Biochemist: A loop leucine, ringed by binder side chains, marks the site on our target, a DnaD domain protein from Bacillaceae. The binder is a nanobody, and both chains are numbered sequentially.

Target: MKEIVEFWDNNGFGFSNVNAKQRLLSWLDHSIFLQPKGVILKAMNIACANNKRKLSYVVGILKNWEMTPYRP

Starting nanobody: QVQLQESGGGLVQAGDSLRLSCAASGRTSDDYAMGWFRQAPGKEREFVAGISWSGGRTHYADFVKGRFTISRDNVKNTVYLQMNSLKPEDTAVYYCAADLFFRFGGRLSDDAYWGQGTQVTVSS

Computed backbone of the complex, before any changes:
């Protein structure tokens, strides 16, 4: 949990945007992934690499990964 | 890159216990969840158990019914499968896998890492 908030705050996503951070952290509780923290951090790293440091971009990545077919 | 090496398989009798190990080598920037799958001859590979990087989240296939326990030791970079009360139907090649995108239910991405497998044979 604090790793996600720390990354958000330290990488230009908006320190004061408490609502966006809370929405991102709530995804942890409903994730289809066994370790959702790692998945969120990867999505935020991609957002940084593309200079798109906002919740909507991160959520778009997460939704795309959730919709991608995976093997049993 | 991650390489996975399973060990601990063998021939045992029904009712016996066996402990499988999966040693991970290589390092990556991503924290991987890890798990065990098995494949009996003529059957599709099936999920057995999964564990998060931290070890705080575990998930088991329904057929396990408390007989198997997954655990990990991050100092040794090793994941274990303790198998108790073994049955002949547990006979299979057991594979270790690692994936950031490891889903509940045992679905993995195309980029998952797999070990070579270790044979477990349970005689009646």
């Amino acid at each position: 949990m604090k790793e996600i908030v720390e990354f958000w705050d330290n990488n230009g996503f908006g320190f004061s945007n408490v609502n966006a951070k809370q929405r991102l952290l709530s995804w942890l509780d409903h994730s289809i992934f066994l370790q959702p923290k790692g998945v969120i951090l990867k999505a935020m790293n991609i957002a940084c690499a593309n200079n798109k440091r906002k919740l909507s971009y991160v959520v778009g990545i997460l939704k795309n990964w959730e919709m991608t077919p995976y093997r049993p | 890159q991650v390489q996975l090496q399973e060990s601990g398989g063998g021939l045992v009798q029904a009712g016996d216990s066996l402990r499988l190990s999966c040693a991970a080598s290589g390092r990556t920037s991503d924290d991987y969840a890890m798990g065990w799958f098995r494949q009996a001859p003529g059957k599709e590979r099936e999920f057995v158990a999964g564990i998060s990087w931290s070890g705080g989240r575990t998930h088991y296939a329904d057929f396990v019914k408390g007989r198997f326990t997954i655990s990990r030791d991050n100092v040794k970079n090793t994941v274990y499968l303790q198998m108790n009360s073994l049955k002949p139907e547990d006979t299979a090649v057991y594979y270790c896998a690692a994936d950031l995108f490891f889903r509940f239910g045992g679905r993995l991405s195309d980029d998952a890492y797999w070990g070579q497998g270790t044979q477990v044979t349970v005689s009646s």

Structural biologist: That is the target's Leu34. Every structure here is modelled, and every verdict on binding is a prediction drawn from the modelled interface.

Biochemist: What does p.His59Arg+p.Phe102Ile do to the nanobody?

Structural biologist: It is predicted to impair binding severely. His59 in CDR2 only grazes target Leu34, whereas Phe102 in CDR3 packs against it and shares a backbone hydrogen bond with it. The variant has no reliable pose. I suspect the lost ring, but the edits come together.

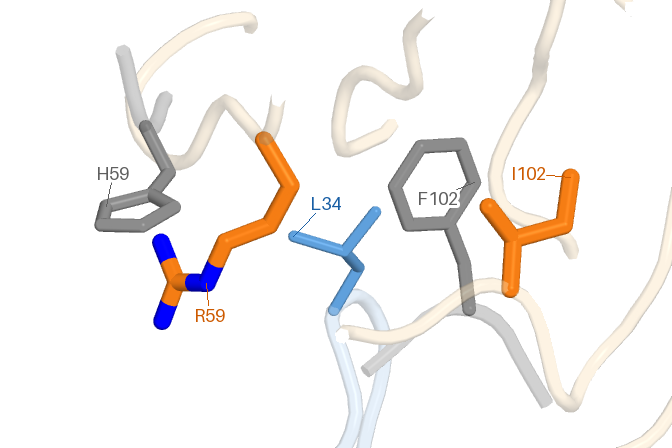
Edits p.His59Arg+p.Phe102Ile beside target Leu34, with old side chains gray, new ones orange and target residues blue. The close-ups each come from a single predicted structure, whose polar contacts are dashed; the text follows the consensus of the predictions, so the two can differ.

Biochemist: And p.Ser52Tyr+p.Ser109Gly?

Structural biologist: This is expected to hurt. Ser52 in CDR2 brushes target Leu34 and Gln35, and Ser109 in CDR3 rests on target Tyr70. The variant cannot be placed confidently; tyrosine may be too bulky there.

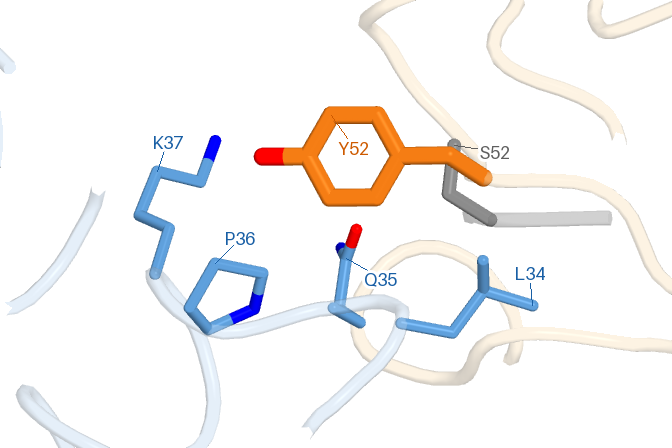
Edit p.Ser52Tyr near target Leu34, Gln35, Pro36 and Lys37.

Biochemist: How about p.Phe104Ile+p.Asp110Pro?

Structural biologist: That pair is predicted to improve binding and becomes the working design. In CDR3, Ile104 keeps the backbone hydrogen bond to target Ile32 and the packing on Phe33, while trading contact with Leu34 for Ile32. Pro110 gives up a salt bridge to target Arg71, and binder Arg107 loses its hydrogen bond to target Tyr70. Better hydrophobic fit or a stiffer loop might compensate, but neither edit is isolated.

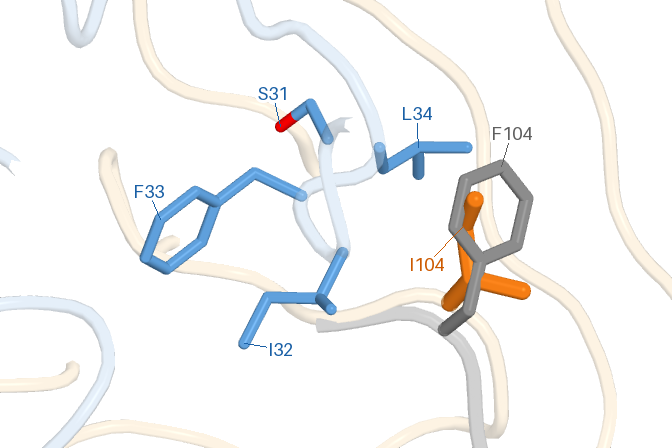
Edit p.Phe104Ile with target Ser31, Ile32, Phe33 and Leu34.

Biochemist: What follows from p.Ala33Pro?

Structural biologist: Predicted binding is essentially unchanged, so the working design keeps alanine. Both small, nonpolar residues at this CDR1 position pack on target Leu34 and Gln35.

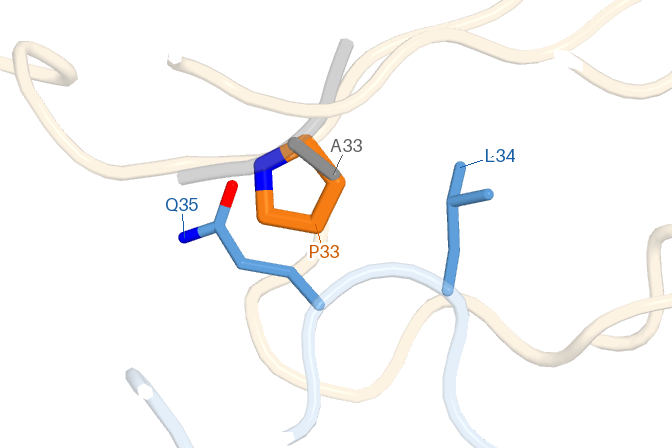
Edit p.Ala33Pro against target Leu34 and Gln35.

Biochemist: Then p.Trp53Gln+p.Arg57Tyr?

Structural biologist: These edits are predicted to diminish binding. In CDR2, Gln53 preserves tryptophan's backbone hydrogen bond to target Gln35. Arg57, however, packs on target Leu34 and Pro36, while Tyr57 only skims Leu34. That thinner cover could explain it.

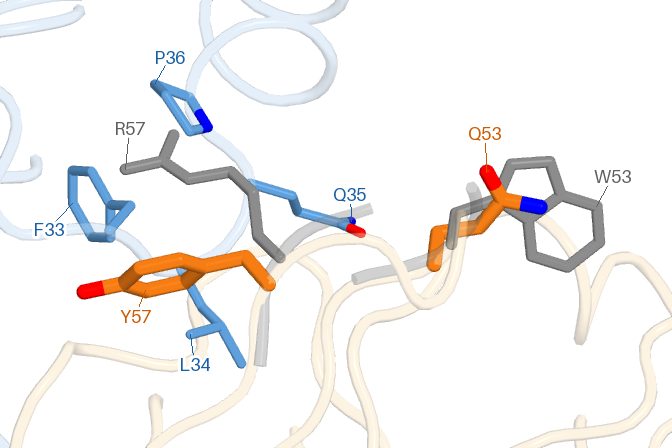
Edits p.Trp53Gln+p.Arg57Tyr near target Leu34, Gln35 and Pro36.

Biochemist: What about p.Ser52Leu+p.Ile104Phe?

Structural biologist: It is expected to hurt badly. No convincing pose remains to show the contacts with the target's Ile32–Gln35 stretch. The starting design accommodates Phe104, so suspicion falls more on Leu52.

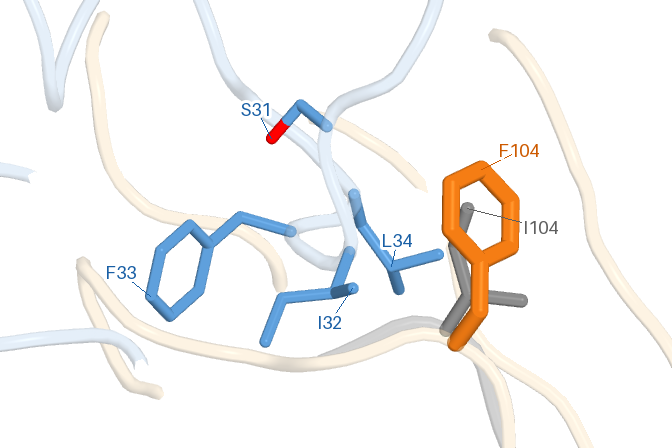
Edit p.Ile104Phe with target Ser31, Ile32, Phe33 and Leu34.

Biochemist: How does p.Phe102Pro+p.Arg103Tyr fare?

Structural biologist: Binding is predicted to diminish sharply. Arg103 in CDR3 packs on target Ile32 and Phe33 and hydrogen-bonds to the backbone of Trp65, Glu66 and Thr68. Tyrosine cannot offer so many donors, and proline lacks both an aromatic ring and a backbone NH. Either could account for the uncertain pose.

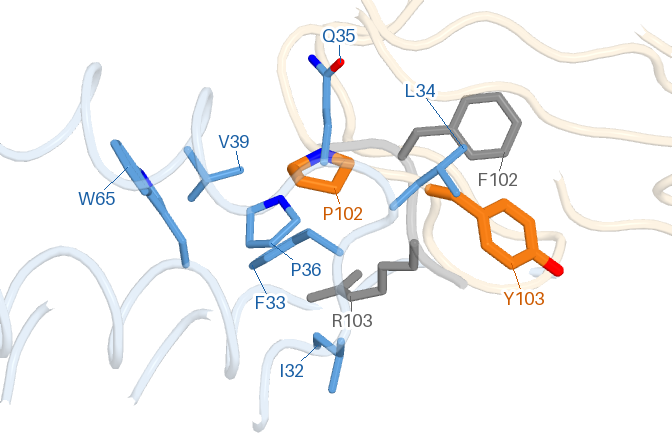
Edits p.Phe102Pro+p.Arg103Tyr laid onto the working design's pose, near target Ile32, Phe33, Leu34 and Trp65.

Biochemist: And p.Ser52Thr+p.Phe102Ile?

Structural biologist: This step is predicted to impair binding greatly. Both positions face target Leu34, and the model finds no dependable arrangement. Ile102 has now fared poorly with different partners, suggesting that hydrophobicity alone cannot replace the ring.

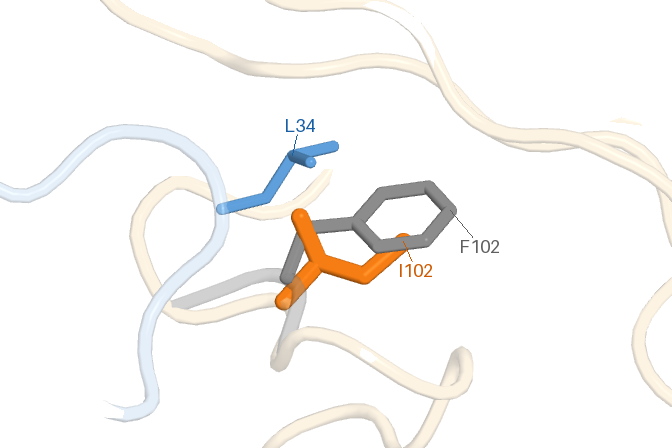
Edit p.Phe102Ile beside target Leu34.

Biochemist: What happens with p.Ala33Ser+p.Arg57Met?

Structural biologist: It is expected to hurt considerably. Serine adds a hydroxyl where alanine meets target Leu34 and Gln35, and methionine removes a charge beside Leu34 and Pro36. Without a trustworthy pose, I cannot say which matters.

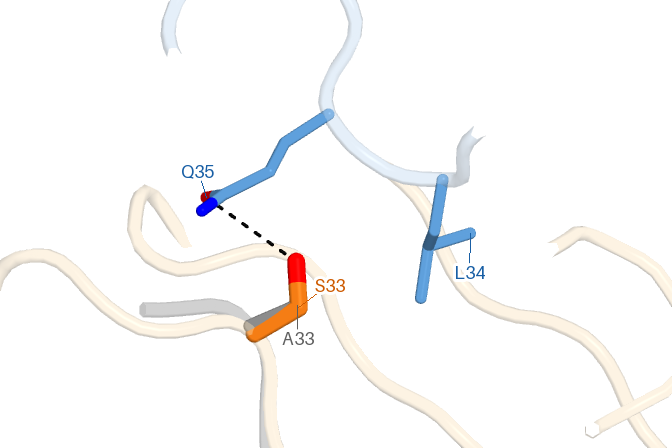
Edit p.Ala33Ser beside target Leu34 and Gln35.

Biochemist: And p.Asp30Tyr+p.Gly105Ser?

Structural biologist: These are predicted to boost binding, and both join the working design. In CDR1, Asp30's salt bridge to target Lys42 gives way to a tyrosine lying across Leu41, Lys42 and Asn45 on a target helix. Binder Pro110 gains packing on target Tyr70, though binder contacts with Gln35 and Leu34 thin out. Ser105 in CDR3, like the glycine, makes no lasting contact. Tyrosine's broader footprint is the likelier cause, but serine could shape the loop.

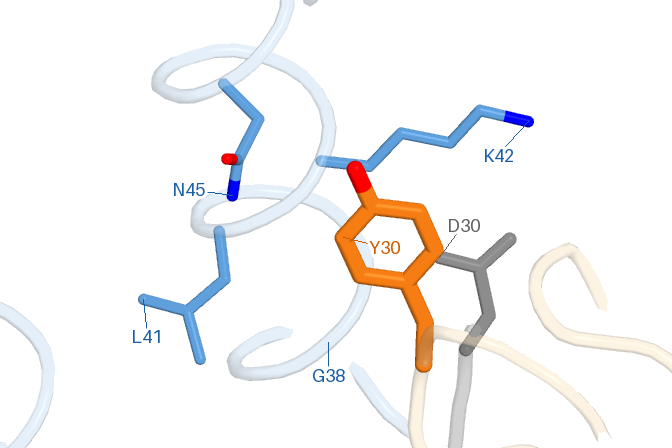
Edit p.Asp30Tyr with target Gly38, Leu41, Lys42 and Asn45.

Biochemist: What does p.Arg103Leu do?

Structural biologist: It is predicted to impair binding. Leucine still packs on target Phe33 and Tyr70 and adds Ile32, but the hydrogen bonds to the backbone of Trp65, Glu66 and Thr68 vanish. Packing apparently cannot replace arginine's donors at the end of that helix.

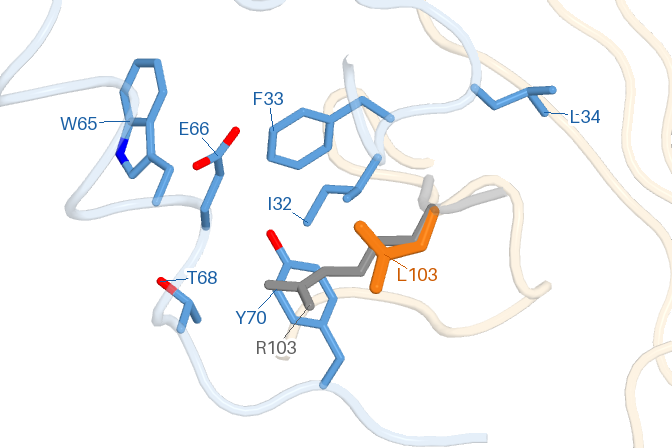
Edit p.Arg103Leu among target Phe33, Trp65, Glu66, Thr68 and Tyr70.

Biochemist: And p.Ser109Gly alone?

Structural biologist: It is expected to make little difference and is not kept. Serine's packing on target Tyr70 disappears, so that contact seems dispensable. This points to Tyr52 in the earlier pairing, although the background differs.

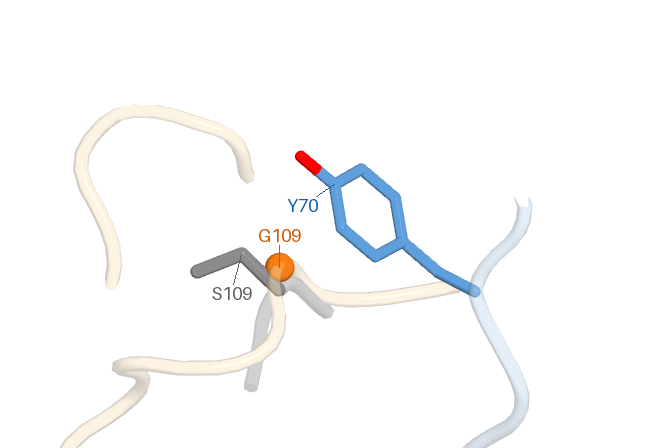
Edit p.Ser109Gly beside target Tyr70.

Biochemist: How about p.Phe102Pro+p.Ser109Thr?

Structural biologist: A steep fall in binding is predicted. These positions normally meet target Leu34 and Tyr70, respectively, but the variant's placement is unresolved. Since position 109 tolerates glycine, losing Phe102 is the more plausible cause.

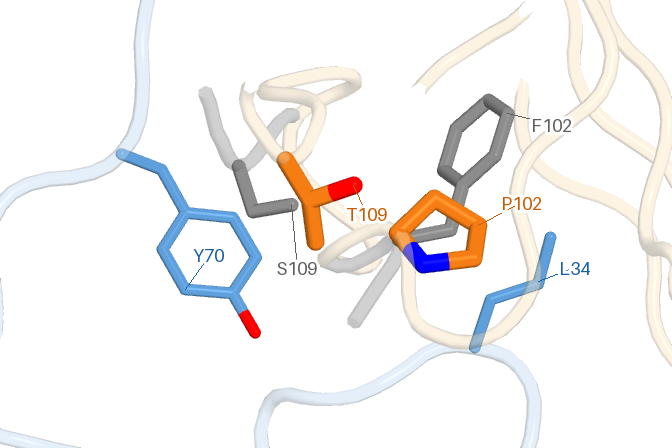
Edits p.Phe102Pro+p.Ser109Thr with target Leu34 and Tyr70.

Biochemist: What about p.Ser52Asn?

Structural biologist: It is expected to help and enters the working design. Asparagine packs on target Leu34, which serine only brushes, and binder Arg57 shifts from target Pro36 to Leu34. Perhaps this modest polar side chain fills a space that tyrosine, leucine and branched threonine fit poorly, though those appear only in paired edits.

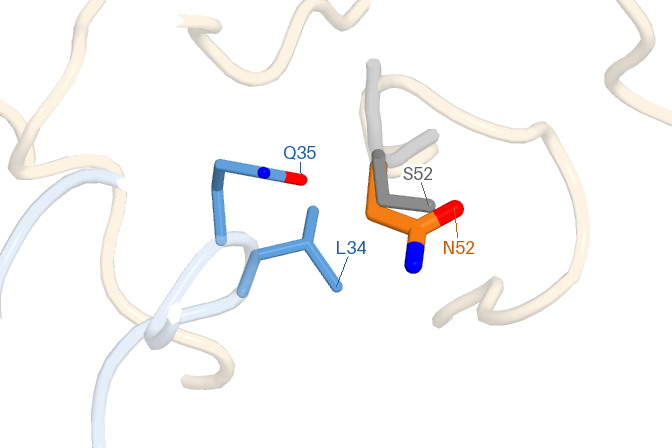
Edit p.Ser52Asn beside target Leu34 and Gln35.

Biochemist: And p.Arg103Leu on this background?

Structural biologist: Here it is predicted to diminish binding greatly. Packing on target Ile32, Phe33 and Tyr70 survives, but the same backbone hydrogen bonds go. Binder Tyr30, Asp31 and Pro110 also lose contact with target Asn45, Gln35 and Tyr70, respectively, suggesting that arginine steadies the wider interface.

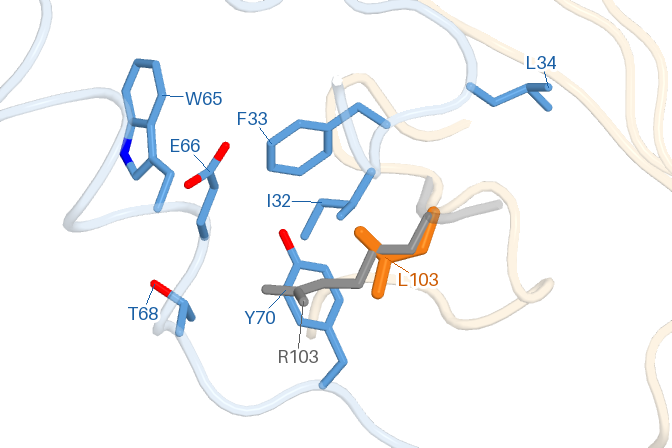
Edit p.Arg103Leu among target Ile32, Trp65, Glu66, Thr68 and Tyr70.

Biochemist: What comes of p.Ile51Gln+p.Phe101Leu?

Structural biologist: It is expected to hurt a great deal. Position 51 in CDR2 hardly reaches target Leu34 either way, and Leu101 in CDR3 meets the same target Phe33, Val39 and Trp65 as phenylalanine. Binder Tyr30 slips off target Leu41, and binder Asp31 swaps packing on target Gln35 for a hydrogen bond. These small changes do not explain so large a loss.

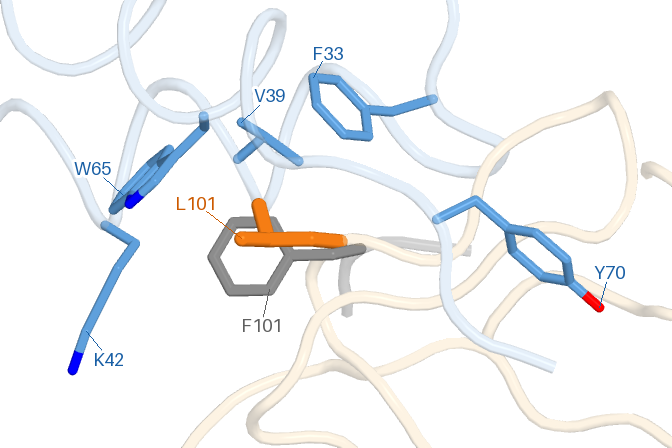
Edit p.Phe101Leu with target Phe33, Val39, Lys42, Trp65 and Tyr70.

Biochemist: Which design comes out best?

Structural biologist: The one carrying p.Asp30Tyr+p.Ser52Asn+p.Phe104Ile+p.Gly105Ser+p.Asp110Pro. It is predicted to improve binding greatly over the start, with a confidently modelled interface.

Final nanobody: QVQLQESGGGLVQAGDSLRLSCAASGRTSYDYAMGWFRQAPGKEREFVAGINWSGGRTHYADFVKGRFTISRDNVKNTVYLQMNSLKPEDTAVYYCAADLFFRISGRLSPDAYWGQGTQVTVSS

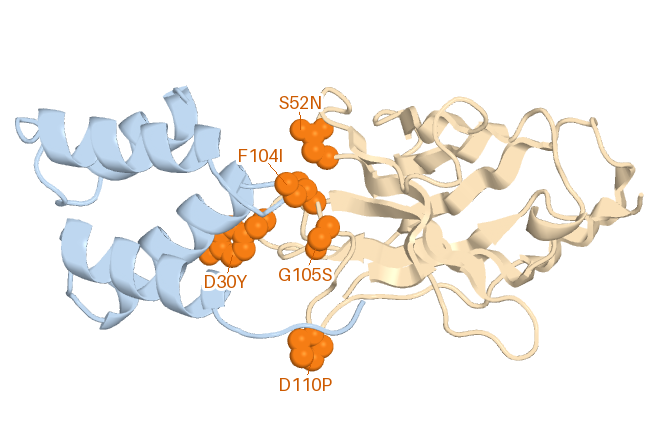
The final complex, target pale blue and binder pale orange, with side chains that differ from the start as orange spheres.

Biochemist: So what does this target want?

Structural biologist: The predictions favor a CDR3 that pairs backbones with the target loop, Phe102 to Leu34 and Ile104 to Ile32, while Leu100 and Phe101 cover the patch around target Val39. The clearest need is Arg103, donating hydrogen bonds to the target backbone at Trp65, Glu66 and Thr68. Around target Leu34, they favor small, nonpolar Ala33, compact Asn52 and long Arg57, with Tyr30 spread over the target helix near Lys42.

They argue against leucine at binder position 103 and, on evidence from paired edits, against losing the rings at 101 and 102 or putting bulky or branched residues at 52. The starting salt bridges to target Lys42 and Arg71 appear expendable.